The target is D-ribose pyranase.

Target sequence: MKLGRILNKKLNTAIAGMGHGDVLMICDAGFPIPTDEQRIDLALEKDCPTIEQLMDLILSDFCYERVIVASEMKDYNRPLYDFVERTCARCPVEGVPYAQFMAEMPKKAKYIVRSGAFNPYGNIAFVSAIDAPRWWNKEGLVVPDVYKGRA

Starting nanobody sequence: QVQLQESGGGLVQAGGSLRLSCAVSGSISSIDTLGWYRQAPGKQREFVASILSDGITHYRDSVKGRFTISRDNAKNTVYLQMNSLKPEDTAVYYCNAYKLIGEFYKRVEEYWGQGTQVTVSS

All structures and binding effects here are computed by a model, not measured.

## Candidate 1: I56R

Binder I56 (numbered sequentially along the chain) sits in CDR2 and has no stable contact with the target. Computed binding goes up with I56R, and this becomes the working design. The arginine forms a salt bridge with target D75, rests against S71 and hydrogen bonds to its backbone. Its length and charge probably let it reach polar partners that isoleucine cannot use.

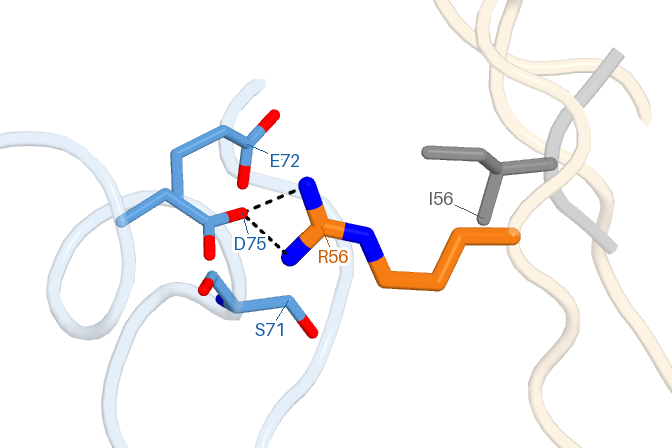
I56R with target S71, E72 and D75, showing the old side chain in gray, the new one in orange and target residues in blue. In every panel, a dashed line is a polar contact in that particular model; the text goes by what most predictions agree on, which may be fewer bonds.

## Candidate 2: H58Y

In CDR2, H58 hydrogen bonds to target S71 and lies against P97. H58Y is predicted to be deleterious and is dropped. Tyrosine keeps both contacts, but binder R56 loses its backbone hydrogen bond to target S71, and binder T33 and K106 leave target P97 and P32, respectively. The larger ring may shift the surrounding interface.

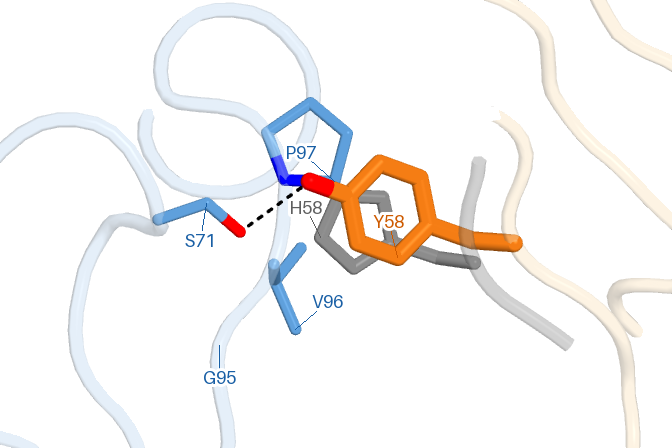
H58Y beside target S71, G95, V96 and P97.

## Candidate 3: S50E+Y98F

CDR2 residue S50 hydrogen bonds to target Q100. Binder Y98, in CDR3, lies along target helix residues A99, Q100, A103 and E104, and hydrogen bonds to E104. The pair is far inferior by the score and is discarded. No reliable binding geometry emerges. Glutamate adds bulk and charge while phenylalanine removes a hydroxyl, and either could be responsible.

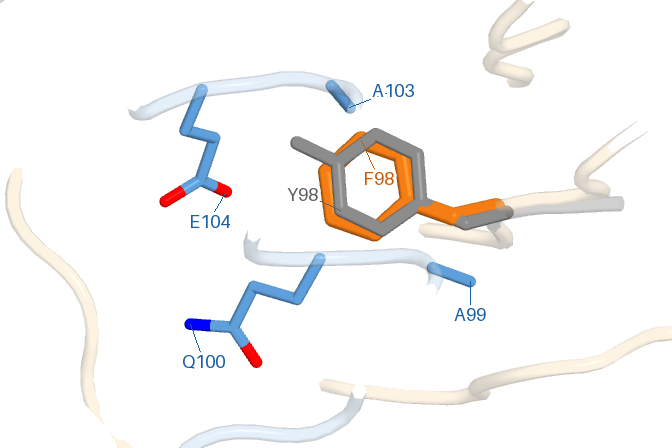
Y98F overlaid on the working design's pose, with target A99, Q100, A103 and E104.

## Candidate 4: T33I+Y98E

T33 in CDR1 touches target P97, while binder Y98 covers the helix from A99 to E104. Computed binding drops sharply, so neither mutation is kept. The model cannot place this binder with confidence. A glutamate near target E104 might be repelled, but its effect cannot be separated from that of T33I.

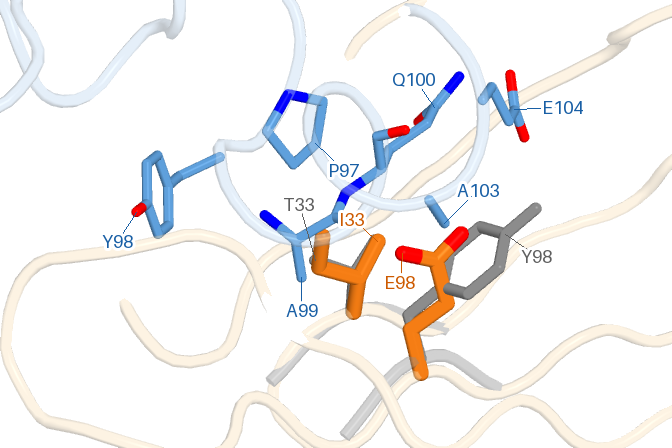
T33I+Y98E overlaid on the working design's pose, near target P97, A99, Q100 and E104.

## Candidate 5: S50Y+L52S

Both positions are in CDR2, where S50 bonds to target Q100 and L52 leans on target P97. The combination is expected to reduce affinity greatly and is set aside. Its pose is uncertain. Tyrosine may crowd the interface, and serine offers the proline less nonpolar surface than leucine does.

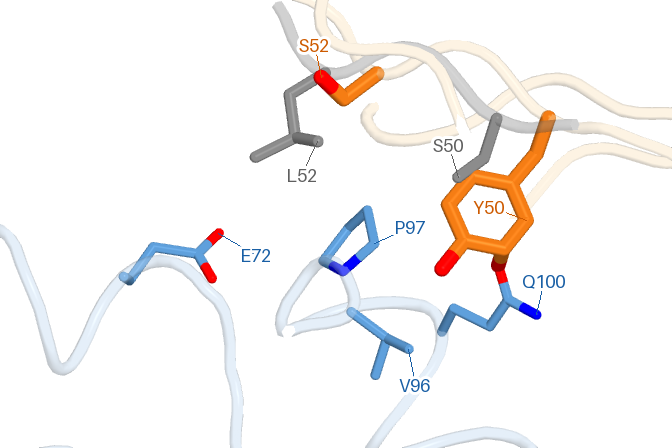
S50Y+L52S with target E72, V96, P97 and Q100.

## Candidate 6: S50Y

Here only binder S50, the hydrogen bond partner of target Q100, changes. Computed binding again falls far below the working design, which stays as it is. With no dependable pose here either, S50Y is sufficient for a large loss without L52S. A bulky ring probably fits poorly in the space serine occupies.

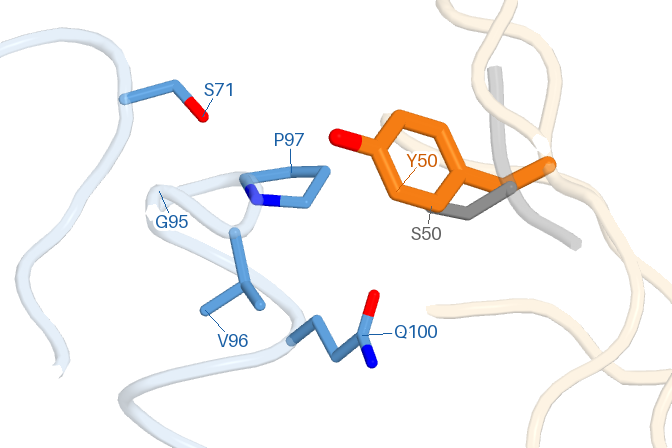
S50Y near target S71, V96, P97 and Q100.

## Candidate 7: Y105N+K106R

In CDR3, Y105 only grazes target Y98, while K106 forms a salt bridge with target D28 and rests on G30 and P32. The pair is predicted to be beneficial and joins the working design. N105 makes a backbone hydrogen bond to target Y98, R106 retains the lysine's contacts, and binder H58 gains a hydrogen bond to the backbone of target G95. The loop may sit more favorably, though neither mutation can be credited alone.

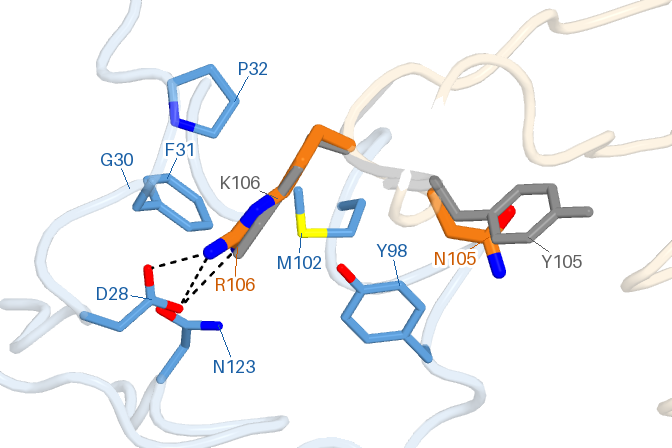
Y105N+K106R with target D28, G30, P32 and Y98.

## Candidate 8: Y98G+L100M

Binder Y98 spans the target helix from A99 to E104, and its CDR3 neighbor L100 touches target Y98 and A99. By the score, this candidate is greatly inferior, and it is not retained. The model settles on no clear pose. Glycine removes the side chain and adds flexibility, a plausible cause, although L100M may contribute.

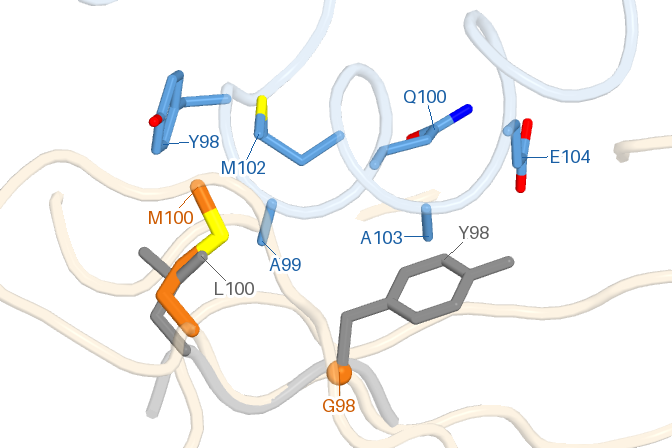
Y98G+L100M overlaid on the working design's pose, with target Y98, A99, Q100 and E104.

## Candidate 9: S50M+R106V

Binder S50 bonds to target Q100, and R106 pairs with target D28 while lying on G30 and P32. These mutations are predicted to be strongly deleterious and are dropped. M50 lies against target P97 and Q100 without the hydrogen bond. V106 loses the salt bridge and merely brushes target P32, Y98 and M102. Binder T33 also leaves target P97, and H58 loses its hydrogen bonds. Giving up polar contacts at either site could explain the loss.

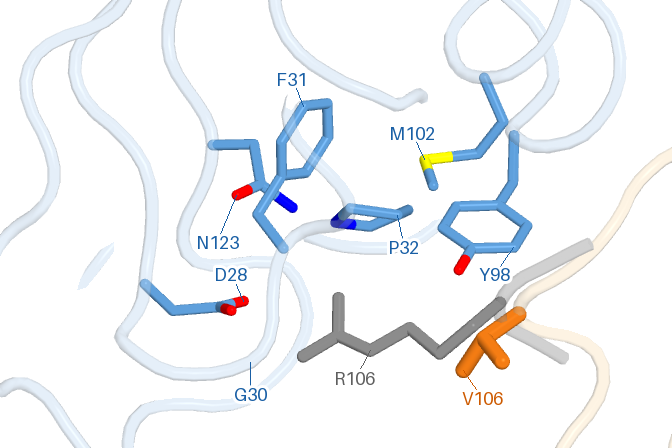
R106V with target D28, P32, Y98 and M102.

## Candidate 10: Y98I

This mutation alone replaces binder Y98, which contacts target A99, Q100, A103 and E104. Computed binding goes down steeply, so tyrosine stays. Isoleucine still meets A99, Q100 and A103 but loses all contact with E104. Binder T33 comes off target P97, and H58 no longer bonds to target S71 or G95. Tyrosine's reach to E104 appears to help seat the whole binder.

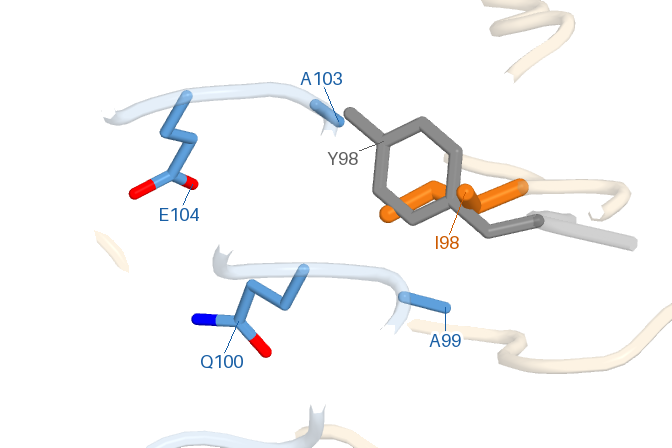
Y98I against target A99, Q100, A103 and E104.

## Candidate 11: Y98R+V108I

Both CDR3 residues face the same target helix, with binder Y98 bonding to E104 and V108 touching M102 and A103. A large reduction in affinity is expected, and the working design is unchanged. No trustworthy pose is available to explain why. Arginine could in principle pair with E104, but no benefit shows alongside V108I.

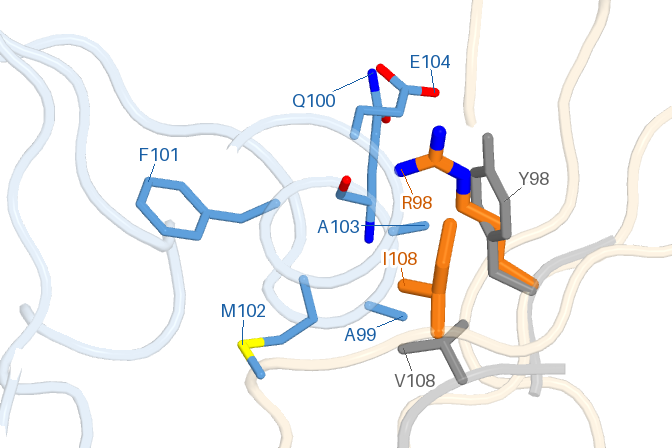
Y98R+V108I overlaid on the working design's pose, with target A99, M102, A103 and E104.

## Candidate 12: R106Y

Binder R106 makes the salt bridge to target D28 and contacts G30 and P32. R106Y is predicted to be about neutral, and arginine is retained. Tyrosine hydrogen bonds to D28 and lies across target D28, G30, F31 and P32. Broader packing seems to offset the lost charge pair, suggesting that a positive charge is not essential here.

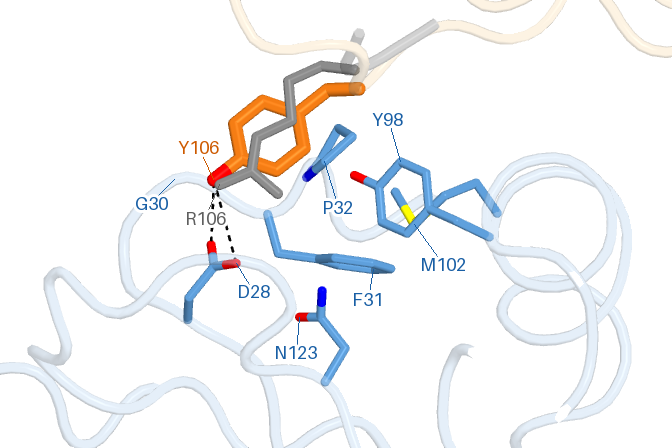
R106Y with target D28, G30, F31 and P32.

## Candidate 13: S50H+L100P

Binder S50 bonds to target Q100, and L100 sits against target Y98 and A99. Computed binding falls a long way, and both mutations are discarded. The binder's placement is unresolved. Histidine may be too large for position 50, or proline may distort CDR3.

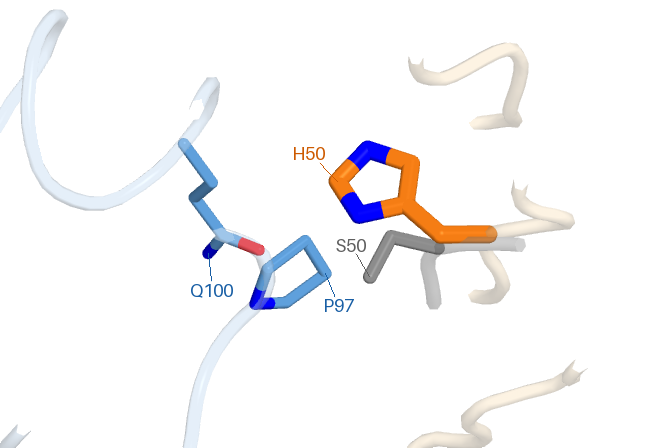
S50H beside target P97 and Q100.

## Candidate 14: S50G+Y98I

This pair changes binder S50, which bonds to target Q100, and binder Y98, which lines the helix and bonds to E104. It is far inferior by the score and is not carried forward. G50 makes no lasting contact, and I98 again misses E104. Binder H58 loses its hydrogen bonds, while E110 gains contact with target A103. Y98I causes a large loss by itself, so the effect of glycine remains unclear.

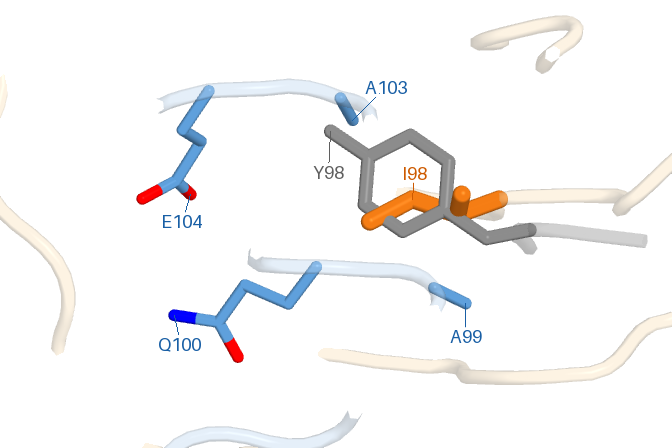
Y98I with target A99, Q100, A103 and E104.

## Candidate 15: L52T+H58Y

In CDR2, L52 touches target P97, while H58 rests on V96 and P97 and hydrogen bonds to S71 and the G95 backbone. Together the mutations are expected to enhance affinity, and both enter the working design. T52 stays on P97. Y58 keeps the S71 bond, loses the one to G95, and packs across S71, G95, V96 and P97.

H58Y was predicted to be deleterious in candidate 2, so the smaller threonine may make room for the ring. However, L52T is not tested alone, and the background now also includes Y105N+K106R.

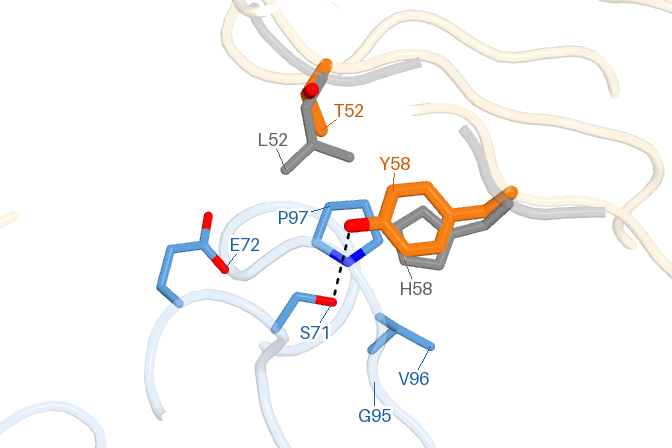
L52T+H58Y with target S71, G95, V96 and P97.

## Candidate 16: D32Y

D32 in CDR1 makes only glancing contact with target A99. D32Y is predicted to be highly deleterious, so aspartate remains. Tyrosine sits more fully against A99, and the contacts do not explain the loss.

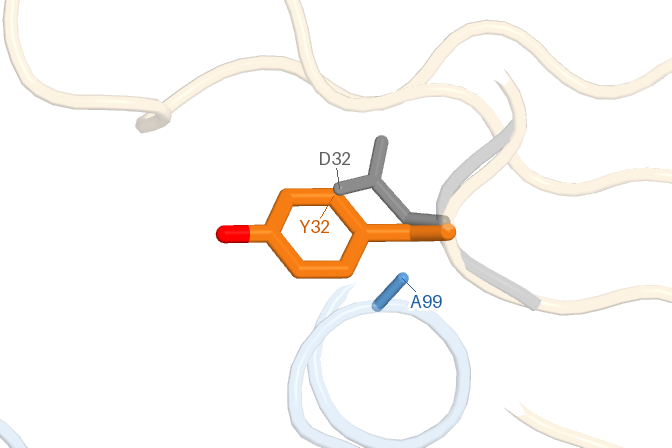
D32Y next to target A99.

## Final design

The best design is candidate 15, which carries L52T+I56R+H58Y+Y105N+K106R. It is far superior to the starting nanobody by the score, and its interface is predicted with confidence.

Final sequence: QVQLQESGGGLVQAGGSLRLSCAVSGSISSIDTLGWYRQAPGKQREFVASITSDGRTYYRDSVKGRFTISRDNAKNTVYLQMNSLKPEDTAVYYCNAYKLIGEFNRRVEEYWGQGTQVTVSS

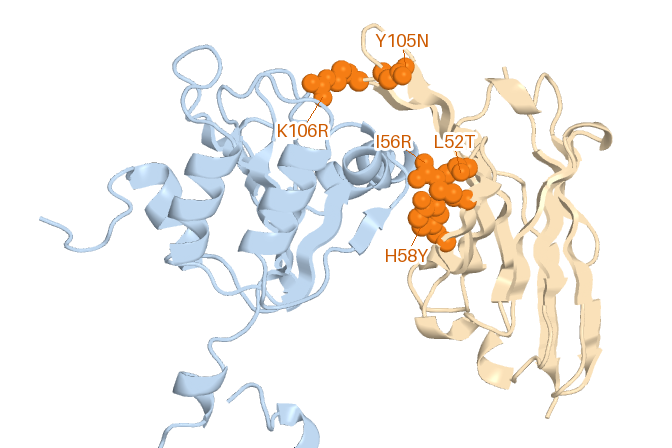
The final complex, with the target in pale blue, the binder in pale orange and side chains that differ from the start as orange spheres.

## What the target wants

Along the target helix from Y98 to K107, the predictions favor tyrosine at binder position 98, combining packing with a hydrogen bond to E104, and a small polar serine at 50 facing Q100. Binder Y37, F47, L100 and V108 add contacts on this helix, and E110 pairs with target K107.

On the flanks, they favor arginine at binder 56 to reach target D75, and threonine at 52 together with tyrosine at 58 around target P97 and S71. Binder position 106 suits a side chain that both engages target D28 and covers P32, with arginine and tyrosine about equal. Asparagine at 105 is supported only in combination with K106R.

The predictions argue against S50Y, Y98I and D32Y, each very costly alone. Every candidate that changes binder S50 or Y98 fares far worse, although most carry a second mutation. Computed gains come from leaving those residues intact and refining the contacts around them.